Biochemist: The target is a hemerythrin-like metal-binding protein from Cyanophyceae: MNLLVWTTDYESGYASIDQQHQNLLQLLNHLSQAISDRAETDTLQLILNELELETLNHFRDEEKLMGANNYPGYLCHRAAHDNVEREVAKFVAAFATNPDNLNQESLATFSQLILDHICQEDLPMLQSLNSPDPAENELTAANLF

The starting antibody Fv, numbered sequentially along each chain, is: VH: QVQLQESGAEVMKPGASVKISCKATGYTFTKYYVEWMKQRPGGGLEYIGEIDPTNGEQYYNEKFKGKATFTADTSSNTAYMQLSSLTSEDSAVYYCARGPSTLEYWGQGTTLTVSS VL: DIELTQSPATLSVTPGDSVSLSCRASQSDVVTSHWYQQKSHEPPRLLIKYAEFLMSGIPSRFSGSGSGTDFTLSINSVETEDFGMYFCGQADLDLYTFGGGTKLEIK

Predicted complex (target, then binder):
């Protein structure tokens, strides 16, 4: 898996969530490096547990944010969270069945799932909530209704 | 070795208040939400709400607003739920559990009996 | 409001029987269900998360399936230790919702 790099394309203007996105990328890179270093199964398990926890807390925080702002797309976004949570659980279960299921290829596939969620669901939602342009907010709301 | 240890059973009179504790061991207390549930005799589980120990933010099921109040003490790794203005409808077993999302670890339960 | 409806309410079986417990969500959005076992005087125990993933230490005779609004917990060859209450549950926007439960009891 190639190194995941934080760029300004990921910036949403919502600092706490941007930090959570950075933490997820750092955990994915850490896991990739640990695989390359042939780290012990216990070490890989610890990093994987942190990745799972960070993902779940991140989604919970986004759902609270969406609820507090009456975000019109929250049902679809929550469904996307449920899907990613199932894929995280599948990834963790695959590792528990056989540690060799965690490798650069499977991690690259999982990492793309996380990145796609951030770019396709999180960033549009966050930009809609923080936009200083009322016309953008009105267009976004009209598209969701 | 994750463990949630709740305070002991309580017998209370109507109109009183009670505070139930949930002491966490075996994990980093501030990294997880504490969820609270109610179970009446022979009944199902009802969600009361949650607290984020990191910052003290609380969220309540609308049904329990004004009834339940959550606090957390990060120095003792203990979450608390206070129930106020007790009635017989509050007689139940109360559980804490570690969140979010799936509830793998539960306290042993605190039985509350409200009787005159 | 999401409601979880479990059926049957009570299931009386002999050890060795195979059984299925049903959980239906009231809404047709994308929903997942977790499964909990509760024995007398004990807290609930998480058996299955996200409809199908068996928790570590849970016997392989337990399995889960389902999607959308319909979820099933199956027990292949019930053992005496399996008797008790079974709940489905889910989390939805700061709310945890539980089914009313299915009691699995010895015939």
């Amino acid at each position: 898996m190639n190194l995941l790099v934080w760029t300004t394309d990921y910036e949403s203007g919502y600092a706490s969530i941007d930090q959570q996105h950075q933490n997820l990328l750092q955990l994915l890179n850490h896991l990739s490096q640990a695989i390359s270093d042939r780290a012990e199964t216990d070490t890989l398990q610890l990093i994987l547990n942190e990745l799972e926890l960070e993902t779940l807390n991140h989604f919970r925080d986004e759902e609270k944010l969406m609820g507090a702002n009456n975000y019109p797309g929250y049902l679809c976004h929550r469904a996307a969270h449920d899907n990613v949570e199932r894929e995280v659980a599948k990834f963790v279960a695959a590792f528990a069945t056989n540690p060799d299921n965690l490798n650069q290829e499977s991690l690259a596939t999982f990492s793309q799932l996380i990145l796609d969620h951030i770019c396709q669901e999180d960033l549009p939602m966050l930009q809609s909530l923080n936009s200083p342009d009322p016309a953008e907010n009105e267009l976004t709301a009209a598209n969701l209704f | 070795q994750v463990q949630l240890q709740e305070s002991g059973a309580e017998v209370m009179k109507p109109g009183a208040s009670v505070k139930i504790s949930c002491k966490a061991t075996g994990y980093t207390f501030t990294k997880y939400y504490v969820e609270w549930m109610k179970q009446r005799p022979g009944g199902g589980l009802e969600y009361i709400g949650e607290i984020d120990p990191t910052n003290g933010e609380q969220y309540y099921n609308e049904k329990f607003k004004g009834k339940a109040t959550f606090t957390a003490d990060t120095s003792s790794n203990t979450a608390y739920m206070q129930l106020s203005s007790l009635t017989s409808e509050d007689s139940a077993v109360y559980y804490c559990a570690r969140g979010p999302s799936t509830l793998e670890y539960w306290g042993q339960g605190t039985t509350l009996t409200v009787s005159s | 409001d999401i409601e979880l409806t479990q059926s049957p309410a009570t299931l009386s079986v002999t050890p060795g029987d195979s059984v299925s417990l049903s959980c239906r969500a009231s809404q047709s959005d994308v929903v997942t269900s977790h499964w909990y076992q509760q024995k007398s005087h004990e807290p609930p125990r998480l058996l299955i998360k996200y409809a199908e993933f068996l928790m570590s230490g849970i016997p392989s005779r337990f399995s889960g399936s389902g999607s959308g609004t319909d979820f099933t917990l199956s027990i292949n060859s019930v053992e005496t230790e399996d008797f008790g209450m079974y709940f489905c549950g889910q989390a939805d926007l700061d709310l945890y919702t539980f089914g009313g439960g299915t009691k699995l009891e010895i015939k």

Structural biologist: All structures and binding outcomes here are computed, not measured.

Biochemist: The first round makes VH Glu50→Thr, VH Ser101→Gly and VL Val30→Ile. What is the verdict: tighter, looser or the same?

Structural biologist: VH Glu50 forms salt bridges with target Arg60 and Lys64, VH Ser101 grazes target Leu56 and Glu85, and VL Val30 rests on target Ala79. The prediction is much looser. No reliable pose emerges, though losing the salt bridges is a plausible cause.

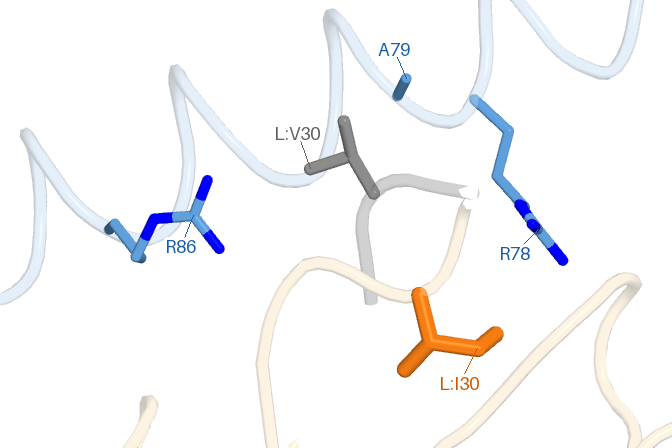
VL Val30→Ile is overlaid on the earlier pose near target Arg78, Ala79 and Arg86, with the old side chain gray, the new one orange and target residues blue. In every panel, a dashed line is a polar contact in that particular model; the text goes by what most predictions agree on, which may be fewer bonds.

Biochemist: Is VH Tyr32→Phe with VL Asp29→His and Asp92→Gln an improvement or a regression?

Structural biologist: VH Tyr32 lies against target Leu53, VL Asp29 brushes target Leu75, and VL Asp92 pairs with target Arg78. A large predicted regression. The complex is too uncertain to single out a cause.

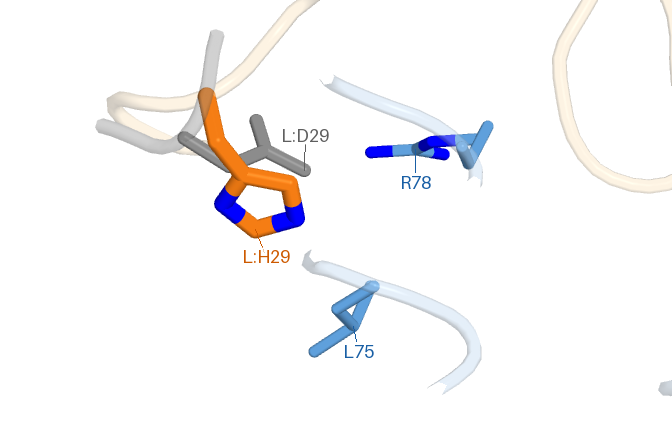
VL Asp29→His is overlaid on the earlier pose near target Leu75 and Arg78.

Biochemist: I need a binder at least as good as the running best. Does VH Tyr32→Phe with VL Val30→Phe and Leu93→Ser clear that bar?

Structural biologist: The original residues touch target Leu53, Ala79 and Tyr74, respectively. No, it is predicted to fall far short. Crowding or lost hydrophobic contact could be responsible, but there is no dependable pose to check.

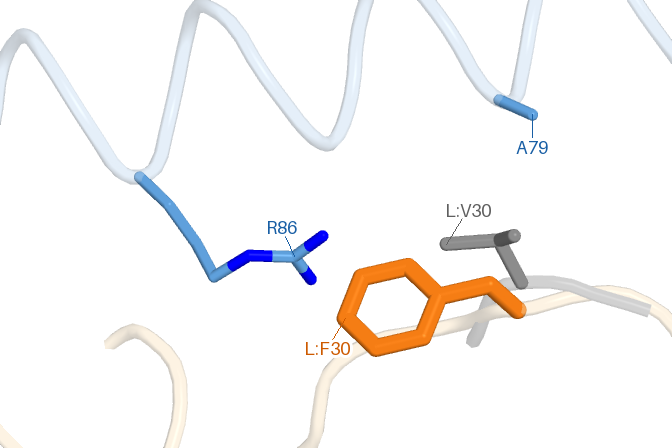
VL Val30→Phe is overlaid on the earlier pose near target Ala79 and Arg86.

Biochemist: Is VL Val30→Leu with Thr32→Trp tighter, looser or the same?

Structural biologist: VL Val30 meets target Ala79, while VL Thr32 just reaches target Arg86. Much looser, by prediction. The placement is uncertain; two larger side chains may not fit against this helix.

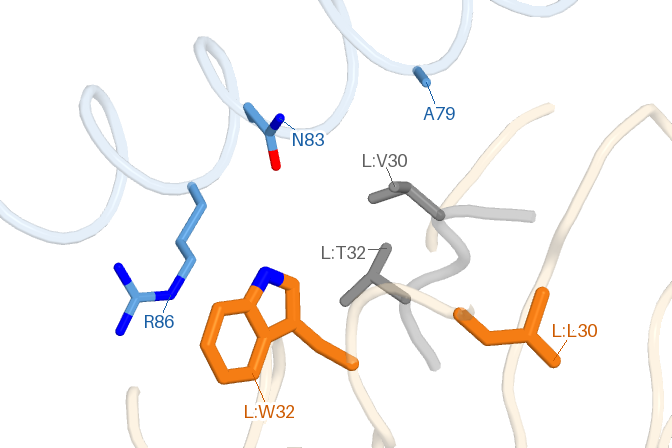
VL Val30→Leu and Thr32→Trp are shown with target Ala79, Asn83 and Arg86.

Biochemist: Does VH Tyr33→Phe with VL Asp92→Trp improve binding or set it back?

Structural biologist: VH Tyr33 lies against target Arg60 and Lys64 and hydrogen-bonds to Asp61 and Lys64; VL Asp92 pairs with target Arg78. A predicted setback. Both substitutions remove interacting polar groups, but without a trustworthy pose the cause stays open.

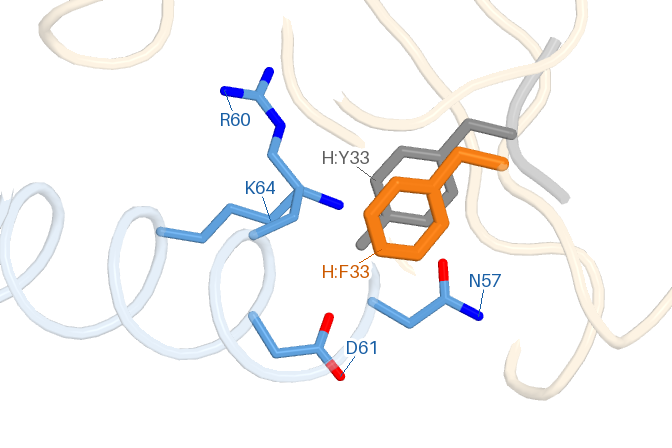
VH Tyr33→Phe is shown with target Arg60, Asp61 and Lys64.

Biochemist: Does VL Val30→Ile alone at least equal the running best?

Structural biologist: That valine sits on target Ala79. Yes, predicted binding about matches, so the starting design stays. Isoleucine makes no consistent target contact. This suggests the first round's loss involves the VH substitutions.

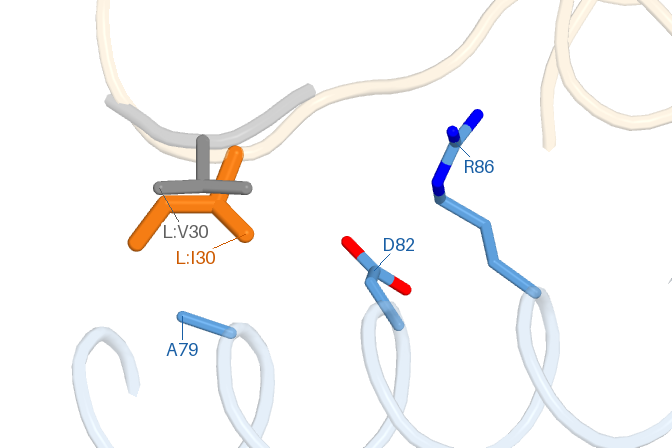
VL Val30→Ile is shown with target Ala79, Asp82 and Arg86.

Biochemist: What is the verdict on VL Phe53→Val?

Structural biologist: This CDR-L2 phenylalanine leans on target Ala89 and Lys90. Much tighter in the prediction, making this the running best. Valine keeps the Ala89 contact, VL Lys49 joins it there, and VL Glu52 gains a salt bridge to target Arg86, although VH Tyr33 and Pro100 lose some contacts. The smaller side chain probably lets its neighbors settle against the helix.

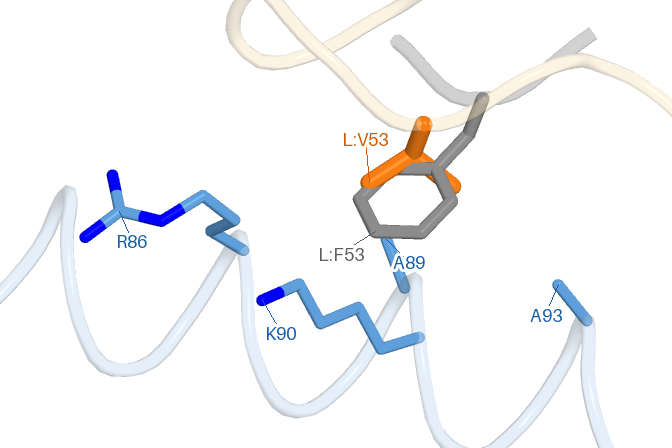
VL Phe53→Val is shown with target Arg86, Ala89 and Lys90.

Biochemist: Is VL Tyr50→Phe an improvement or a regression?

Structural biologist: The tyrosine lies across target Glu85, Arg86 and Ala89, hydrogen-bonding to Glu85. A predicted regression. Phenylalanine preserves the packing but lacks the hydroxyl, which suggests that the hydrogen bond matters.

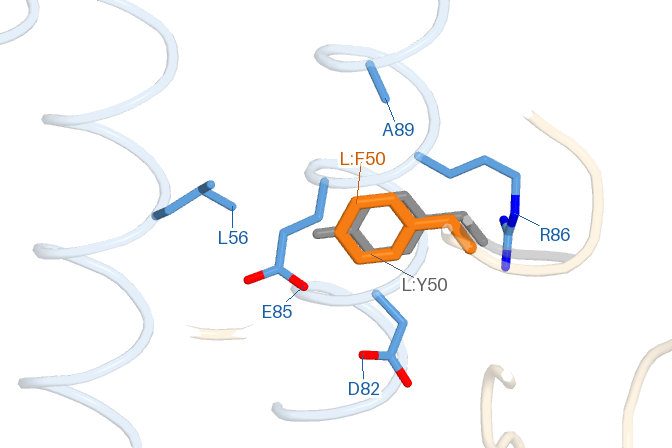
VL Tyr50→Phe is shown with target Glu85, Arg86 and Ala89.

Biochemist: Do VL Asp29→Thr, Val53→Ile and Asp92→Asn together meet the bar of the running best?

Structural biologist: VL Asp29 touches target Leu75, VL Val53 touches target Ala89, and VL Asp92 bonds with target Tyr74 and Arg78. Yes, they are predicted to match it, without replacing it. Threonine keeps its contact, isoleucine adds target Lys90, and asparagine only skims Arg78. Elsewhere, new VH hydrogen bonds may offset the lost salt bridge between VL Lys49 and target Glu52.

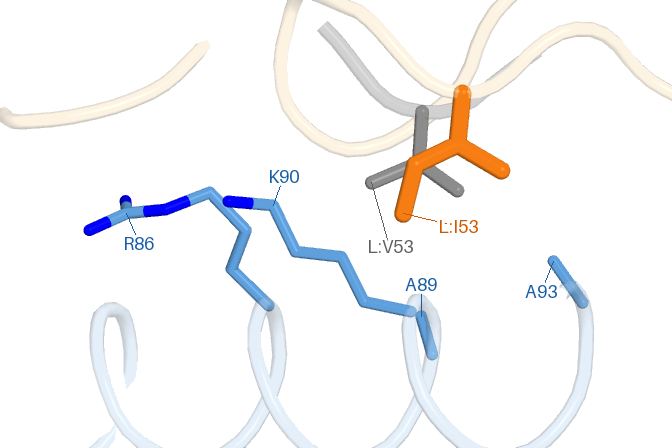
VL Val53→Ile is shown with target Arg86, Ala89 and Lys90.

Biochemist: Give me a verdict on VH Lys31→Arg, Pro100→Val and Ser101→Asn.

Structural biologist: VH Lys31 pairs with target Glu50 and touches Leu53. In CDR-H3, Pro100 meets target Arg60 and Ser101 meets target Leu56. Tighter, as modelled, so all three carry forward. Arginine retains the lysine's contacts, valine adds target Leu56, and asparagine hydrogen-bonds to target Glu85. The loop may fit this mixed surface better, but no single substitution can take the credit.

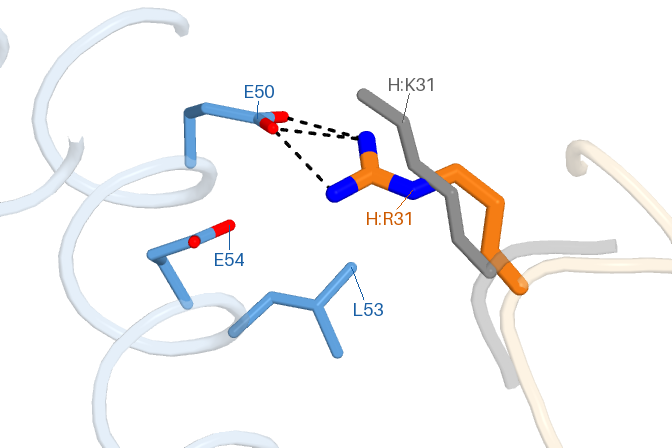
VH Lys31→Arg is shown with target Glu50, Leu53 and Glu54.

Biochemist: Is VL Val53→Leu a step forward or back?

Structural biologist: Valine rests on target Ala89. A step back in predicted binding. Leucine also reaches target Lys90, but VL Glu52 loses its packing against target Arg86 and Lys90. Since isoleucine is tolerated in combination and phenylalanine fares poorly, branching close to the backbone may suit this spot.

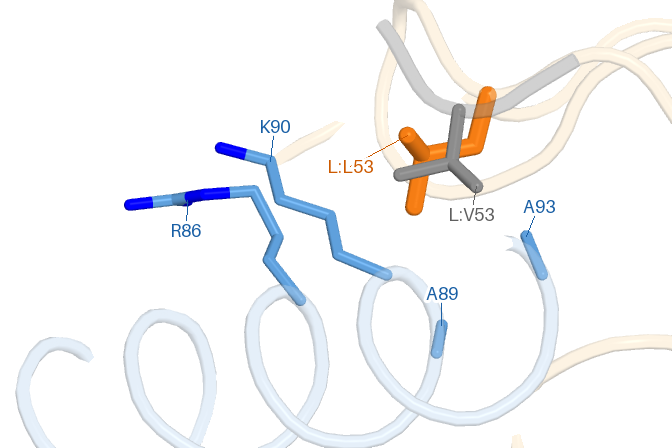
VL Val53→Leu is shown with target Arg86, Ala89 and Lys90.

Biochemist: Is VH Asn101→Tyr with VL Thr32→Ser at least as good as the running best?

Structural biologist: The asparagine hydrogen-bonds to target Glu85, and the threonine touches target Asp82. Yes, the pair is predicted to surpass it and becomes the running best. Tyrosine nestles among target Leu56, Phe59, Arg60, Glu63, Arg78 and Glu85, hydrogen-bonding to Glu63 and the Arg60 backbone. Serine hydrogen-bonds to target Asp82 and Arg86. The ring seems to fill a groove between helices, though either substitution could drive the gain.

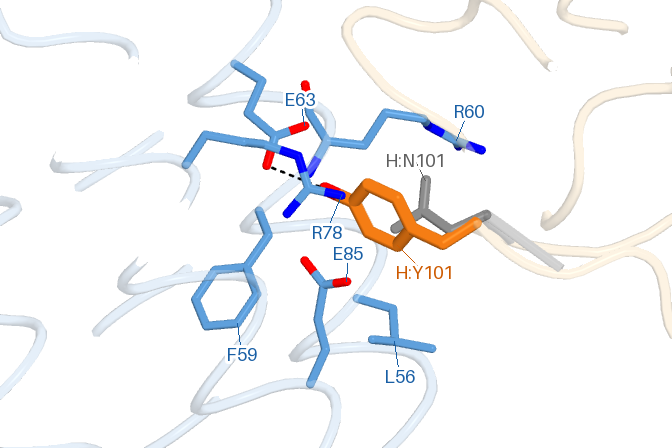
VH Asn101→Tyr is shown with target Leu56, Phe59, Arg60, Glu63, Arg78 and Glu85.

Biochemist: Does VL Asp92→Leu leave binding tighter, looser or the same?

Structural biologist: The aspartate bonds with target Tyr74 and Arg78, but sits near the like charge of target Glu63. About the same, by prediction, so aspartate stays. Leucine lies against Arg78, while VL Glu52 loses its salt bridge to target Arg86. Relief from repulsion may balance the lost polar contacts.

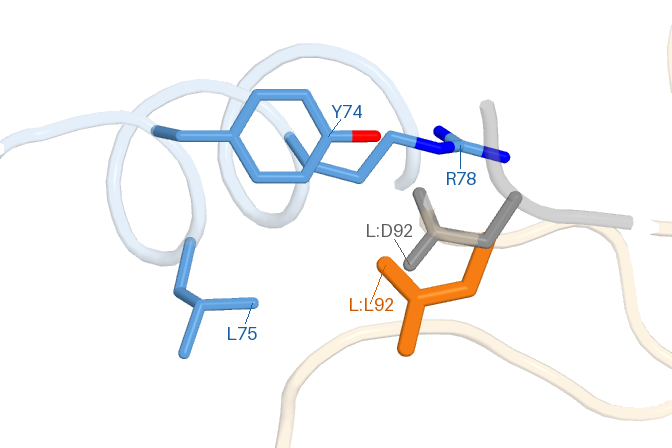
VL Asp92→Leu is shown with target Tyr74, Leu75 and Arg78.

Biochemist: Is VH Val100→Leu with VL Val30→Gln and Val31→Ser an improvement or a regression?

Structural biologist: VH Val100 touches target Leu56 and Arg60; VL Val30 covers target Leu75, Arg78 and Ala79; VL Val31 also meets Arg78. Neither; it is predicted to perform on par and is not kept. Leucine adds target Asn57, glutamine retains the packing, and serine hydrogen-bonds to Arg78. VL Asp92 loses its salt bridge to that arginine, perhaps cancelling the gains.

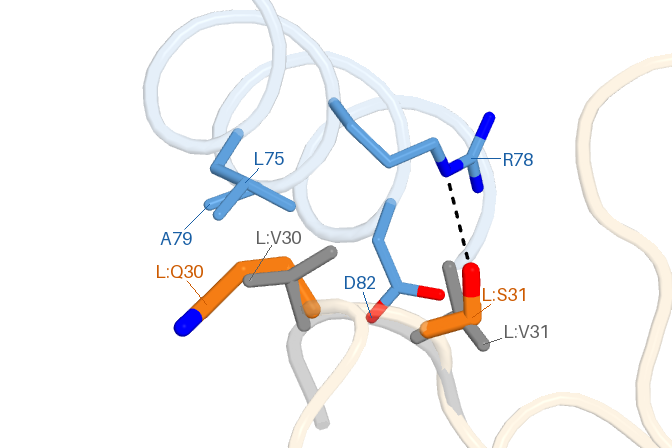
VL Val30→Gln and Val31→Ser are shown with target Leu75, Arg78, Ala79 and Asp82.

Biochemist: Do VH Tyr59→Gln, VH Gly99→Asp and VL Leu95→Tyr together clear the bar?

Structural biologist: The two VH residues graze target Lys64 and Arg60, respectively, and VL Leu95 has no lasting target contact. Yes, they match the running best in computed binding, but do not displace it. The aspartate forms a salt bridge with Arg60, while the other two lack stable target contacts. The contacts do not explain why that bridge brings no gain.

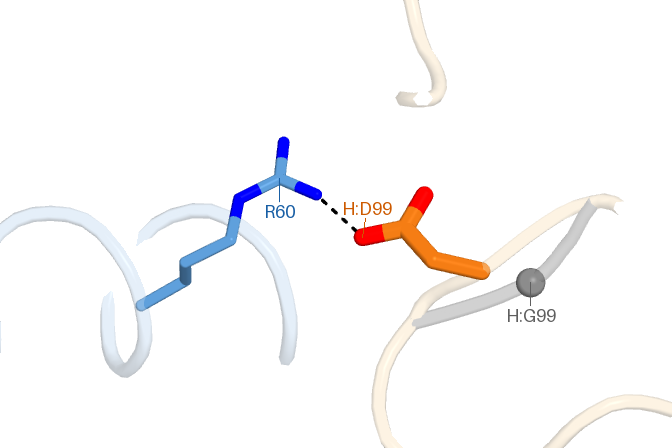
VH Gly99→Asp is shown with target Arg60.

Biochemist: What is your verdict on VL Leu93→Val?

Structural biologist: This CDR-L3 leucine touches target Glu63 and Tyr74. Expected binding is about the same, so leucine remains. Valine keeps Glu63 and trades Tyr74 for target Lys64, apparently an even exchange.

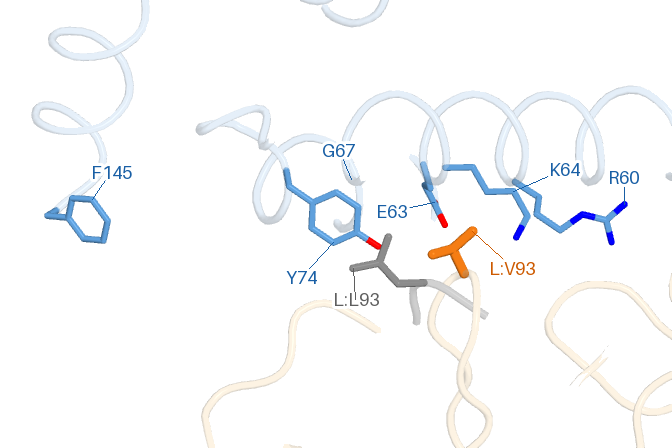
VL Leu93→Val is shown with target Glu63, Lys64 and Tyr74.

Biochemist: Is VH Tyr33→Asn with VL Val30→Ala and Asp94→Glu better or worse than the running best?

Structural biologist: VH Tyr33 lies along target Arg60 and Lys64, VL Val30 covers target Leu75, Arg78 and Ala79, and VL Asp94 pairs with target Lys64. Neither; the prediction is level, and nothing carries forward. Asparagine hardly reaches Arg60, alanine keeps the valine's partners, and glutamate touches Lys64 without a salt bridge. A regained bridge from VH Glu50 to target Arg60 may compensate.

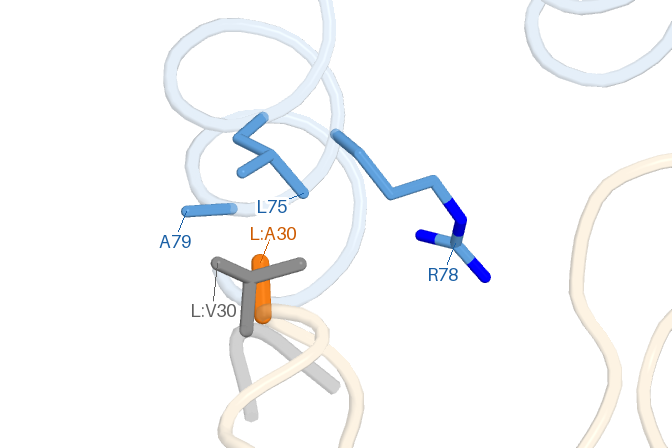
VL Val30→Ala is shown with target Leu75, Arg78 and Ala79.

Biochemist: Which design is best overall?

Structural biologist: It carries VH Lys31→Arg, Pro100→Val and Ser101→Tyr, by way of asparagine, plus VL Thr32→Ser and Phe53→Val. It is predicted to bind far better than the start, with a confidently modelled interface. Its sequence is: VH: QVQLQESGAEVMKPGASVKISCKATGYTFTRYYVEWMKQRPGGGLEYIGEIDPTNGEQYYNEKFKGKATFTADTSSNTAYMQLSSLTSEDSAVYYCARGVYTLEYWGQGTTLTVSS VL: DIELTQSPATLSVTPGDSVSLSCRASQSDVVSSHWYQQKSHEPPRLLIKYAEVLMSGIPSRFSGSGSGTDFTLSINSVETEDFGMYFCGQADLDLYTFGGGTKLEIK

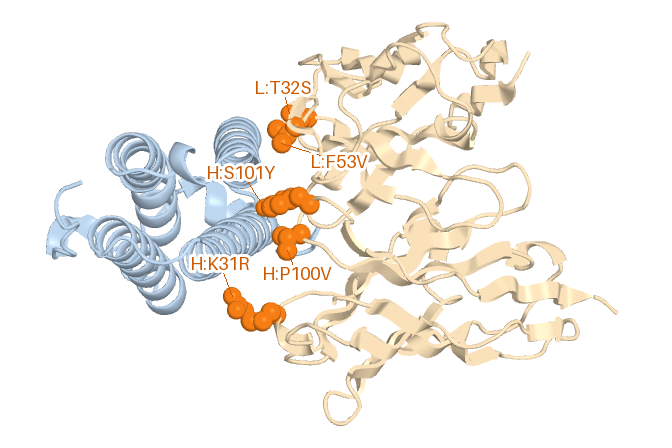
The final complex shows the target in pale blue and the binder in pale orange, with side chains that differ from the start as orange spheres.

Biochemist: What does this target want from a binder?

Structural biologist: The predictions favor a tyrosine at VH 101 that packs between the helices and bonds to target Glu63, an aliphatic residue at VH 100 over target Leu56 and Arg60, and a small hydroxyl side chain at VL 32 facing target Asp82 and Arg86. These arrive in combinations, so their individual worth is uncertain. Single substitutions support a compact valine at VL 53 against target Ala89 and a tyrosine at VL 50 bonding to target Glu85.

Around them, the favored design matches charges: VH Arg31 with target Glu50 and Glu54, VH Glu50 with target Lys64, VL Lys49 with target Glu52, and VL Glu52 with target Arg86 and Lys90. VL 30, 92 and 93 tolerate some variety.

The predictions argue against phenylalanine or leucine at VL 53 and against removing the VL Tyr50 hydroxyl. More tentatively, since they appear only alongside other substitutions, they disfavor bulky aromatics at VL 30, 32 or 92, phenylalanine at VH 32, and losing the charge at VH 50.